The starting design is a 74-residue minibinder with three helices, set against a DUF7878 domain-containing protein from Pseudomonas.

Target sequence: MFVIDFDWVTLPDDMSGYNAAAFVEGGLNIEVQGELFLQVENCLLLELAVVMKQWLASVKNGAEHDFYYASMDEEEEPILALRYCSEKSNFLLESCWVEAPGPAVTLAEVIDCFTRYMKRLTDTLYSRSGYVWE

Starting binder sequence: HNFNADEAAVVVVALQLPYKVQRKGLPLDLEDPEVERILRDIASRILGGSDFDERVEQAKEVALDVVRQGVLDQ

Co-folded model of the target and the binder:
């Protein structure tokens, strides 16, 4: 089971324009098969969601390629990468902050994980501020 | 809605560019081929589709606005 979730969310006073992408922050937890892979104390939660959504759109159109997330807030990268293995049709988790790669995850598990993360973030932003994004 | 995902993706690329250019010790000069290369590298990881070049140009415009407003200072 592949889970990306957040513990808390801090919203900027002004959610207009690009402020949301730059200042919606929270504690991020990434778990694989019930074990913590990575915890990020201050992650730009909406920045991550935007990258996830664009990657998911490309996958819906038949692309098969890596997921790669780097953040404007962090010099080190990737914070999270999913390295595609075409022979097994799965992904290996990597992070610049984790020495060992995580277990392999399937495309279906990645789609489910990203979809759940984006849904929860979207609901949270709407509930807290009336903010709406696709 | 406040922010659609396609517009947000362009914004994310634009926000990341100043930091990456700064970390390489370069001024943010959108006419510099090296800055353009960095921008297109960022964009290739986030933007897709047949309108990629158009979206890259949009990201340049947003990046200029971001710098002019001083929001990504530091």
């Amino acid at each position: 089971m592949f889970v990306i979730d957040f513990d808390w969310v801090t919203l900027p006073d002004d959610m207009s324009g690009y402020n949301a992408a730059a200042f919606v922050e929270g504690g991020l937890n990434i778990e694989v098969q019930g074990e913590l892979f990575l915890q990020v104390e201050n992650c730009l939660l909406l920045e991550l969601a935007v990258v996830m959504k664009q990657w998911l759109a490309s996958v819906k159109n038949g692309a098969e390629h890596d997921f790669y997330y780097a953040s404007m807030d962090e010099e080190e990268e990737p914070i999270l990468a999913l390295r595609y293995c075409s022979e097994k049709s799965n992904f290996l988790l990597e992070s610049c902050w984790v020495e060992a790669p995580g277990p392999a995850v399937t495309l279906a598990e990645v789609i489910d994980c990203f979809t759940r993360y984006m849904k929860r973030l979207t609901d949270t932003l709407y509930s807290r501020s009336g903010y709406v994004w696709e | 809605h406040n922010f659609n995902a396609d517009e947000a993706a362009v914004v994310v690329v634009a926000l990341q560019l100043p930091y990456k250019v700064q970390r390489k010790g370069l001024p943010l000069d959108l006419e510099d081929p090296e800055v353009e290369r960095i921008l297109r590298d960022i964009a290739s990881r986030i933007l897709g589709g047949s309108d990629f070049d158009e979206r890259v140009e949009q990201a340049k415009e947003v990046a200029l606005d971001v710098v002019r407003q001083g929001v990504l200072d530091q």

Every structure and outcome described here is computed, with no laboratory measurement behind it.

The binder's first helix supplies most of the interface. Its Ala8, Val11, Val12 and Leu15 lie along a surface formed by the target's Tyr18, Glu47, Val50 and Met72. Further along, binder Gln16 hydrogen-bonds to target Glu47, binder Lys20 forms a salt bridge with target Glu77, and binder Arg23 reaches the backbone of a target loop. The second helix meets the target's Val51 and Tyr68, while the third helix and the tail lie by its Tyr18 and Phe23.

Each mutant is built on, and compared with, the parent sequence, meaning the best design so far.

## Mutant 1: V11Y+I46Q+V71Y

With V11Y+I46Q+V71Y, the binder is predicted to hold the target less firmly. Binder Tyr11 still touches target Tyr18, and binder Gln46 keeps target Val51 while adding a hydrogen bond to the Ala70 backbone. Binder Tyr71, however, retains target Phe23 but loses Tyr18. The first helix also gives up hydrogen bonds to target Gln54 and Glu47, although binder Phe3 gains hydrophobic contacts. The larger side chains may shift how that helix sits, but no single mutation can be blamed.

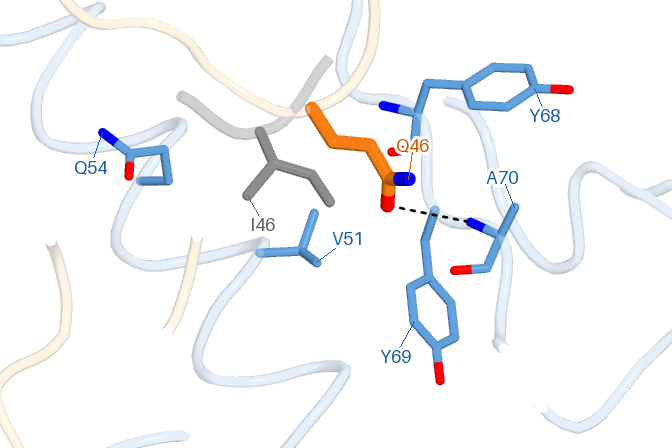
I46Q is shown with the old side chain in gray, the new one in orange, and target residues including Val51, Tyr68 and Ala70 in blue. Dashes in these pictures mark polar contacts in a single prediction; a bond that most other predictions lack is treated as absent in the text.

## Mutant 2: A9E

A9E likely makes the design a far looser binder than the parent sequence. Ala9, on the binder's first helix, sits against target Gln54, and with glutamate there no reliable complex is predicted. A long, charged side chain probably cannot fit a space suited to a methyl group.

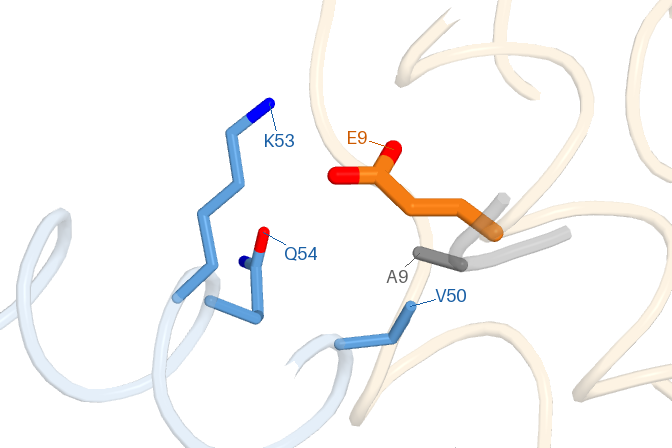
A9E is shown with target Val50, Lys53 and Gln54.

## Mutant 3: H1N

The calculations indicate that H1N is about neutral toward complex formation. Histidine and asparagine alike only graze target Val132 from the binder's N-terminus, so there seems little to gain or lose. The parent sequence stays.

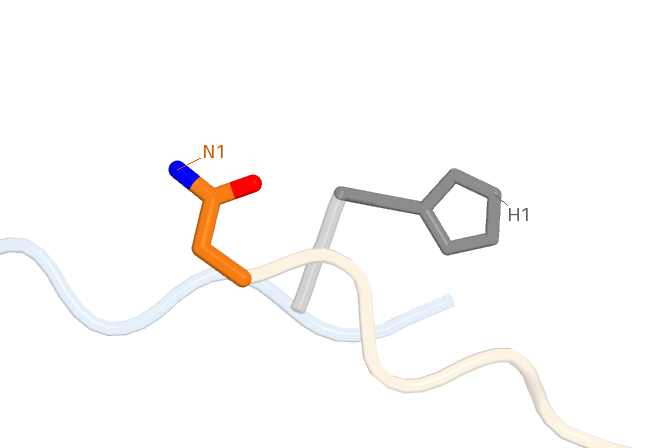
H1N is shown with the old binder laid onto the new pose and no target residue near enough to draw.

## Mutant 4: I46F

Grafting I46F onto the parent sequence greatly loosens its predicted grip on the target. Ile46, on the binder's second helix, rests on target Val51, whereas the mutant cannot be placed with confidence. Both side chains are hydrophobic, so the likely trouble is the size and shape of the rigid ring.

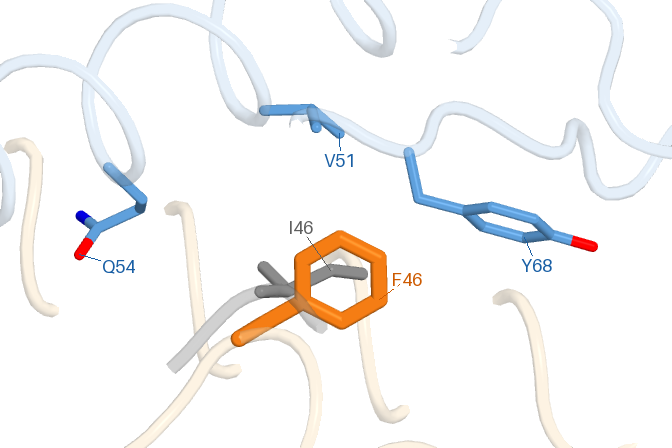
I46F is shown with target Val51, Gln54 and Tyr68.

## Mutant 5: R45H

With R45H, the binder is expected to hold the target more firmly. This second-helix position leans on target Tyr68 before and after, so the contacts alone do not explain the gain. One possibility is that a shorter side chain gives up less freedom of movement when it settles against the aromatic ring. R45H is carried forward.

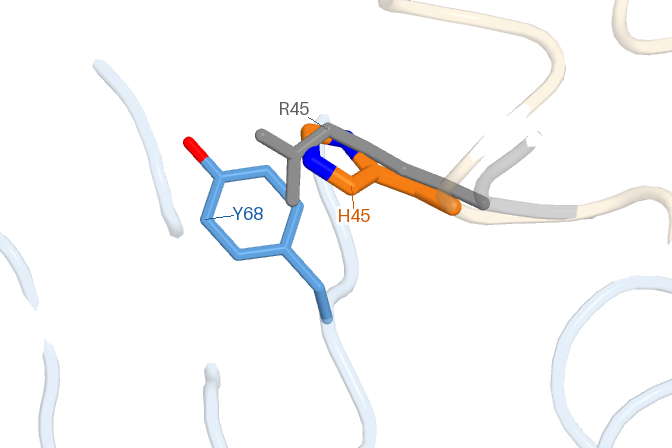
R45H is shown beside target Tyr68.

## Mutant 6: H1M+Q16R+V66I

H1M+Q16R+V66I likely yields a looser binder than the new parent sequence. Binder Met1 picks up target Tyr131, and binder Ile66 stays on target Tyr18. Binder Arg16 replaces the hydrogen bond to target Glu47 with a salt bridge, keeping its contacts with Ala70 and Met72. These apparent gains leave the decline unexplained, a reminder that added contacts need not improve a design.

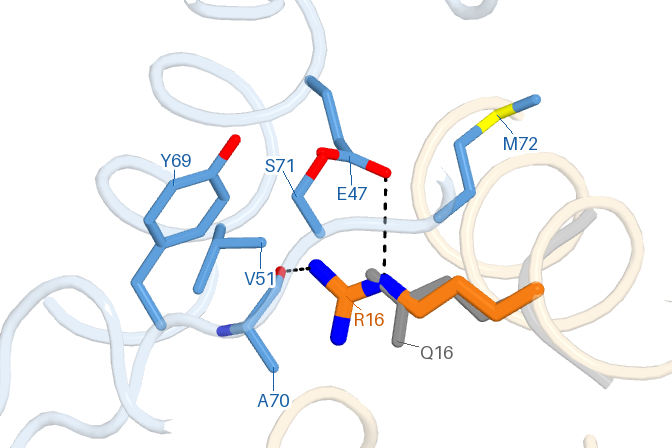
Q16R is shown among target residues including Glu47, Ala70 and Met72.

## Mutant 7: A8L

The calculations indicate that A8L strongly favors complex formation. On the binder's first helix, Ala8 touches only target Val50, while leucine also reaches target Trp133. Nearby, binder Ala5 trades its hydrogen bond to target Gln54 for packing and a backbone hydrogen bond with that same tryptophan. Leucine probably fills a hydrophobic space that alanine leaves open, helping to seat the start of the helix. A8L joins the parent sequence.

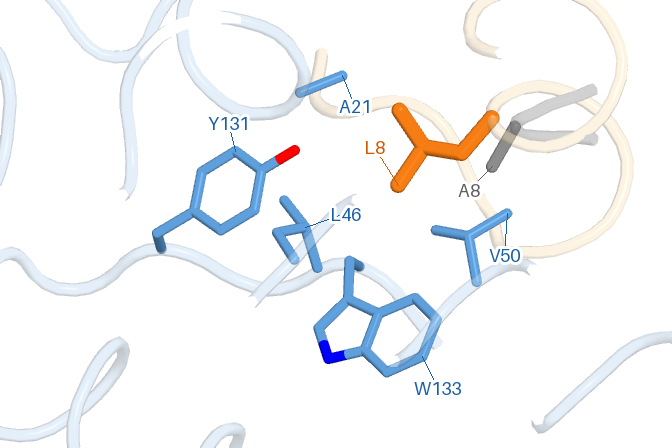
A8L is shown among target residues including Leu46, Val50 and Trp133.

## Mutant 8: Y19R+G48F+D53E

Adding Y19R+G48F+D53E to the parent sequence improves its modelled grip. Binder Arg19 lies on target Met72 as the tyrosine did, and binder position 53 makes no lasting contact with either residue. In the loop after the second helix, Phe48 now nestles against the target's Gln54, Trp55, Ser58 and His65, where glycine had no stable contact. This new patch is the most plausible source of the gain, though the mutation is not tested alone. All three are carried forward.

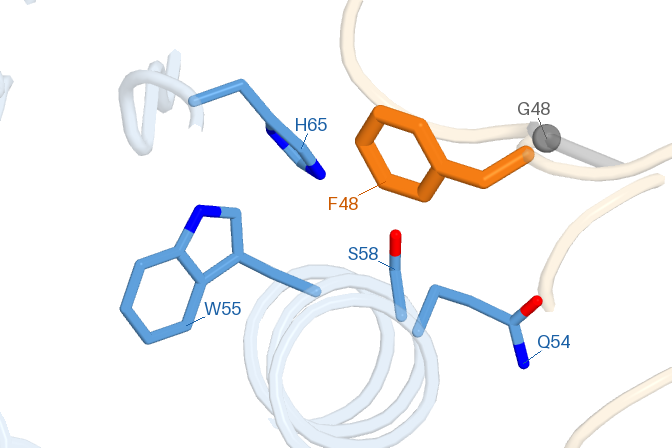
G48F is shown with target Gln54, Trp55, Ser58 and His65.

## Mutant 9: V10I+Q16R+F48Y

With V10I+Q16R+F48Y, the binder is predicted to hold the target about as firmly as before. Binder position 10 stays out of the interface, Arg16 again pairs with target Glu47, and binder Tyr48 covers the same patch as phenylalanine. The salt bridge brings no evident advantage in this combination, and none of the mutations is kept.

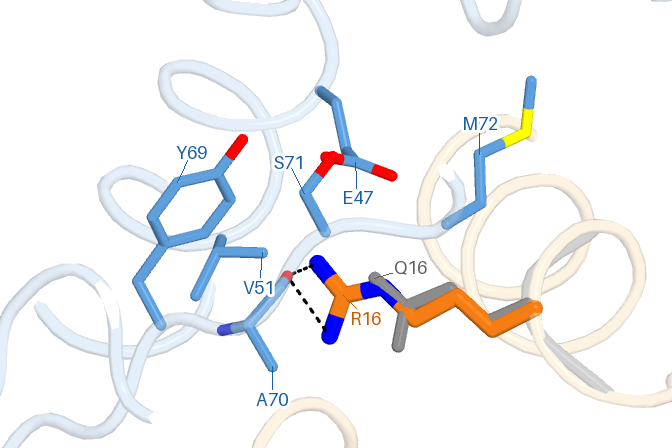
Q16R is shown with nearby target residues including Glu47, Ser71 and Met72.

## Mutant 10: R23A

R23A likely makes the binder neither tighter nor looser. Arg23, late in the binder's first helix, hydrogen-bonds to the backbone of target Met72 and Glu74, whereas alanine keeps only a contact with target Glu75. Those bonds appear dispensable, perhaps because water can satisfy the same groups. The parent sequence retains arginine.

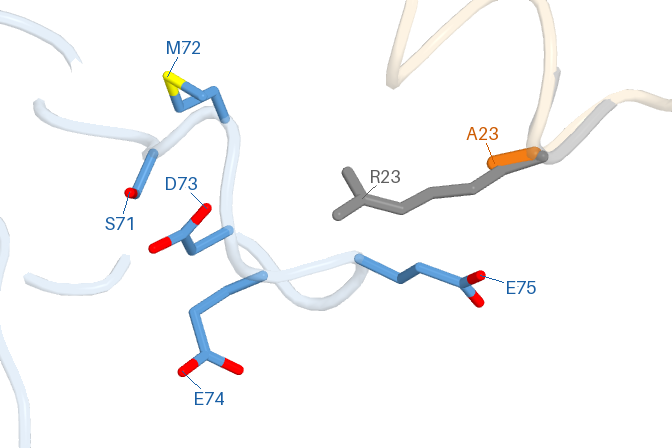
R23A is shown beside the target loop from Ser71 to Glu75.

## Mutant 11: R23H

The calculations indicate that R23H strongly disfavors complex formation. Histidine makes no lasting contact with the target, and distant binder contacts with target Lys53, Gln54 and Tyr18 disappear too. Since alanine is tolerated, the loss of arginine's hydrogen bonds is not a sufficient explanation. The ring may fit poorly here and disturb the whole pose.

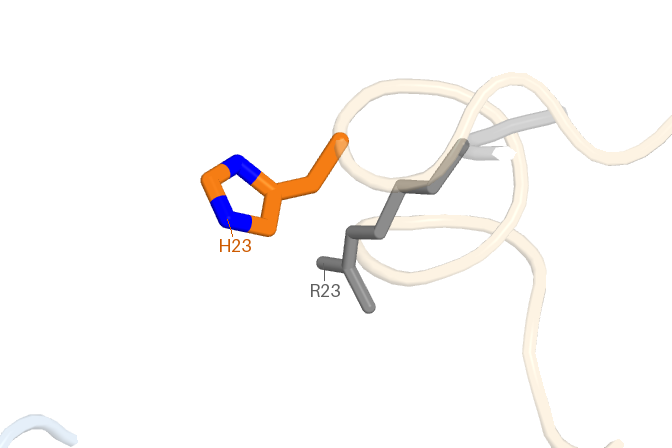
R23H is shown with the old binder superimposed on the new pose and no target residue within drawing range.

## Mutant 12: F3L

Grafting F3L onto the parent sequence leaves its predicted grip essentially unchanged. Binder Phe3 rests on target Gly17 and Tyr18, while leucine merely brushes the target, and binder Asn2 gains a hydrogen bond to the backbone of target Val132. The N-terminal loop seems able to rearrange at little cost. Phe3 stays.

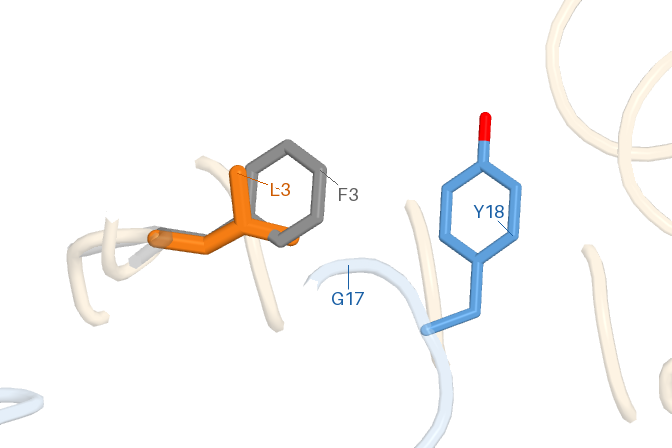
F3L is shown with target Gly17 and Tyr18.

## Mutant 13: R55E

With R55E, the binder is expected to hold the target far less firmly. Arg55, on the binder's third helix, hydrogen-bonds to target Gln54, and the glutamate mutant finds no convincing pose. Either the lost bond or the reversed charge could be responsible, and this mutant alone cannot separate them.

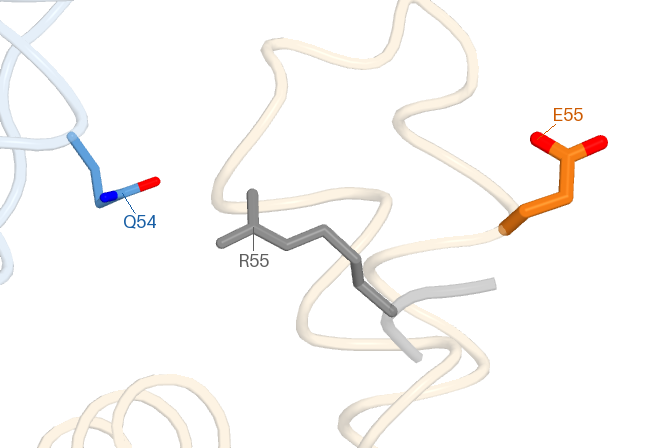
R55E is shown near target Gln54, with the mutant laid onto the earlier design's pose.

## Mutant 14: V62L

V62L likely produces a much looser binder than the parent sequence. Val62, on the binder's third helix, presses against target Tyr18. Leucine loses that contact, and binder Gln69 also parts from the tyrosine. Though chemically conservative, the longer side chain may upset the close fit of this helix around the ring.

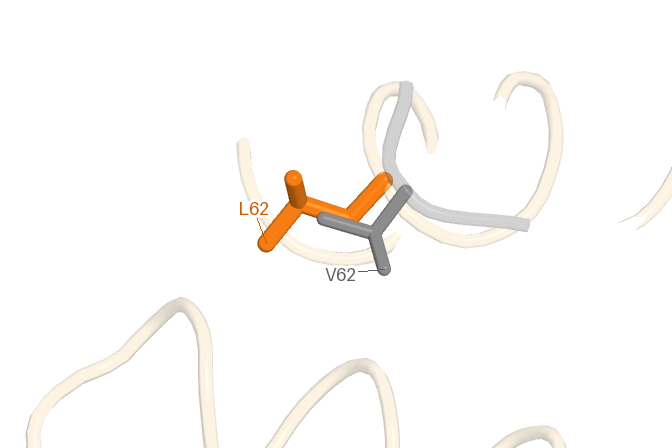
V62L is shown with the old binder laid onto the new pose and no target residue close enough to appear.

## Mutant 15: N2Y+V12I+Q16R

The calculations indicate that N2Y+V12I+Q16R disfavors complex formation. Binder Tyr2 extends to target Met15 and Ser16, binder Ile12 keeps target Glu47 and Val50, and binder Arg16 forms its salt bridge. Meanwhile, binder Leu15 comes away from target Ala21 and Ala22. Extra bulk in the middle of the first helix may lift it, although the individual effects cannot be separated.

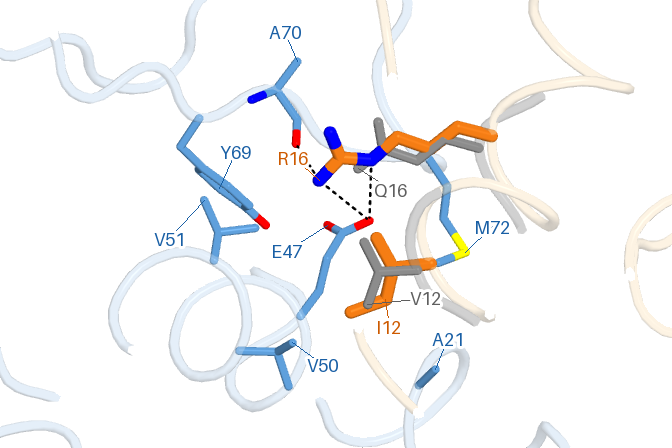
Q16R and V12I are shown with target residues including Ala21, Glu47, Val50 and Met72.

## Mutant 16: F48Y

Introducing F48Y alone leaves the parent sequence's computed grip about the same. Either ring lies against the target's Gln54, Trp55, Ser58 and His65, suggesting that the shared aromatic surface matters and the hydroxyl adds little. Phenylalanine is retained.

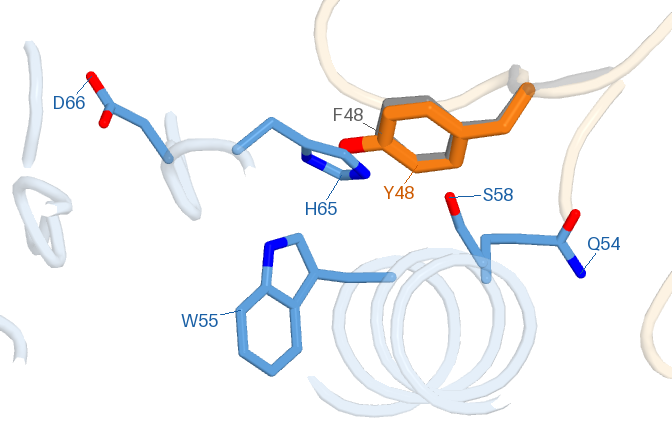
F48Y is shown with target Gln54, Trp55, Ser58, His65 and Asp66.

## Mutant 17: L15F

With L15F, the binder is predicted to hold the target less firmly. In the middle of the first helix, phenylalanine keeps leucine's contacts with target Ala21, Ala22 and Met72 and adds Tyr18. Among other shifts, however, binder Val71 loses target Phe23. The ring may crowd a site that leucine already fills well.

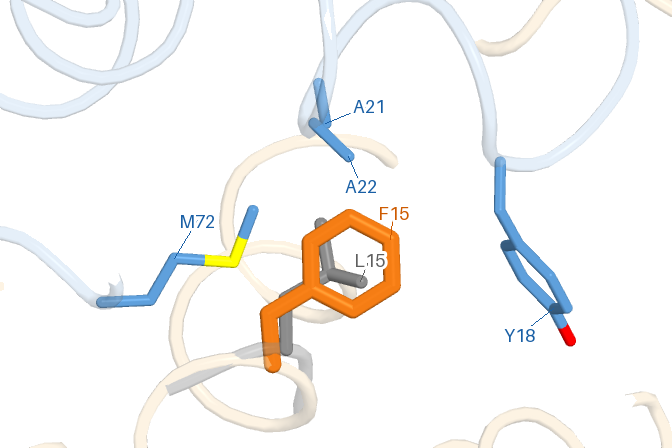
L15F is shown with target Tyr18, Ala21, Ala22 and Met72.

## Mutant 18: R55L

R55L likely leaves the binder neither tighter nor looser, and it is not kept. Leucine gives up the hydrogen bond to target Gln54 and makes no stable contact in its place. That bond therefore seems unnecessary, which points to negative charge as the problem with R55E.

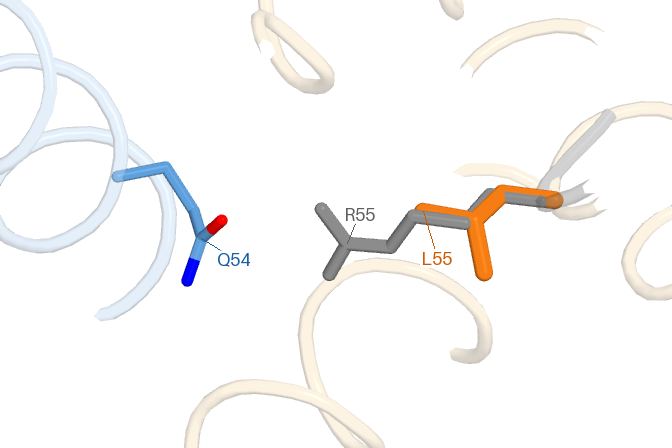
R55L is shown near target Gln54.

## Mutant 19: H45N

The calculations indicate that H45N is roughly neutral toward complex formation. Asparagine rests on target Tyr68 as histidine does, so a ring seems unnecessary at this binder position. Both residues are shorter than arginine and largely uncharged, and either property could underlie the earlier gain. His45 stays.

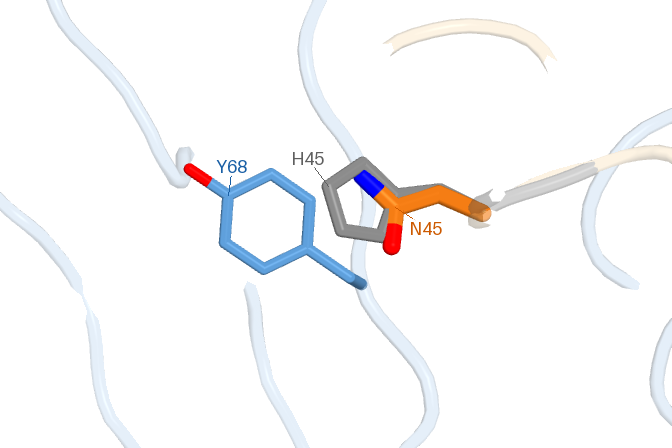
H45N is shown beside target Tyr68.

## The best design

The best design overall is mutant 8, which carries A8L+Y19R+R45H+G48F+D53E relative to the start. It is predicted to bind far better than the starting design, and its interface is modelled with confidence.

Final binder sequence: HNFNADELAVVVVALQLPRKVQRKGLPLDLEDPEVERILRDIASHILFGSDFEERVEQAKEVALDVVRQGVLDQ

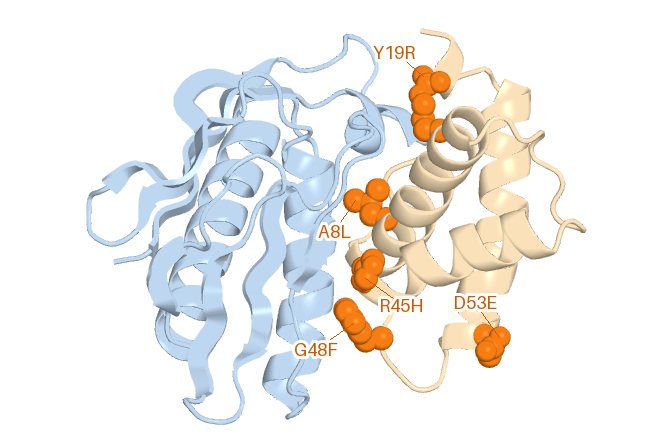
The final complex is shown with the target in pale blue, the binder in pale orange, and side chains that differ from the start as orange spheres.

## What this target wants

The predictions favor a closely fitted, mostly hydrophobic first helix. Leucine at binder position 8 reaches target Val50 and Trp133, while the small Ala9 suits the approach to target Gln54, and binder Leu15 fits against target Ala21, Ala22 and Met72. Binder Val12 and Gln16 meet target Glu47, and no mutant containing Arg16 improves on its parent.

Around this core, the predictions favor isoleucine at binder position 46 against target Val51, histidine or asparagine at 45 against target Tyr68, and valine at 62 against target Tyr18. Phenylalanine or tyrosine at binder position 48 covers the patch around target Trp55, though the benefit is inferred from a combined mutant.

The changes to avoid in the binder are phenylalanine at 15 or 46, leucine at 62, histidine at 23, and glutamate at 9 or 55. The hydrogen bonds of binder Arg23 and Arg55 each appear expendable, yet the choice of replacement matters. Overall, the predictions favor adding hydrophobic bulk where the interface seems to have room, and preserving side-chain shape where it already fits.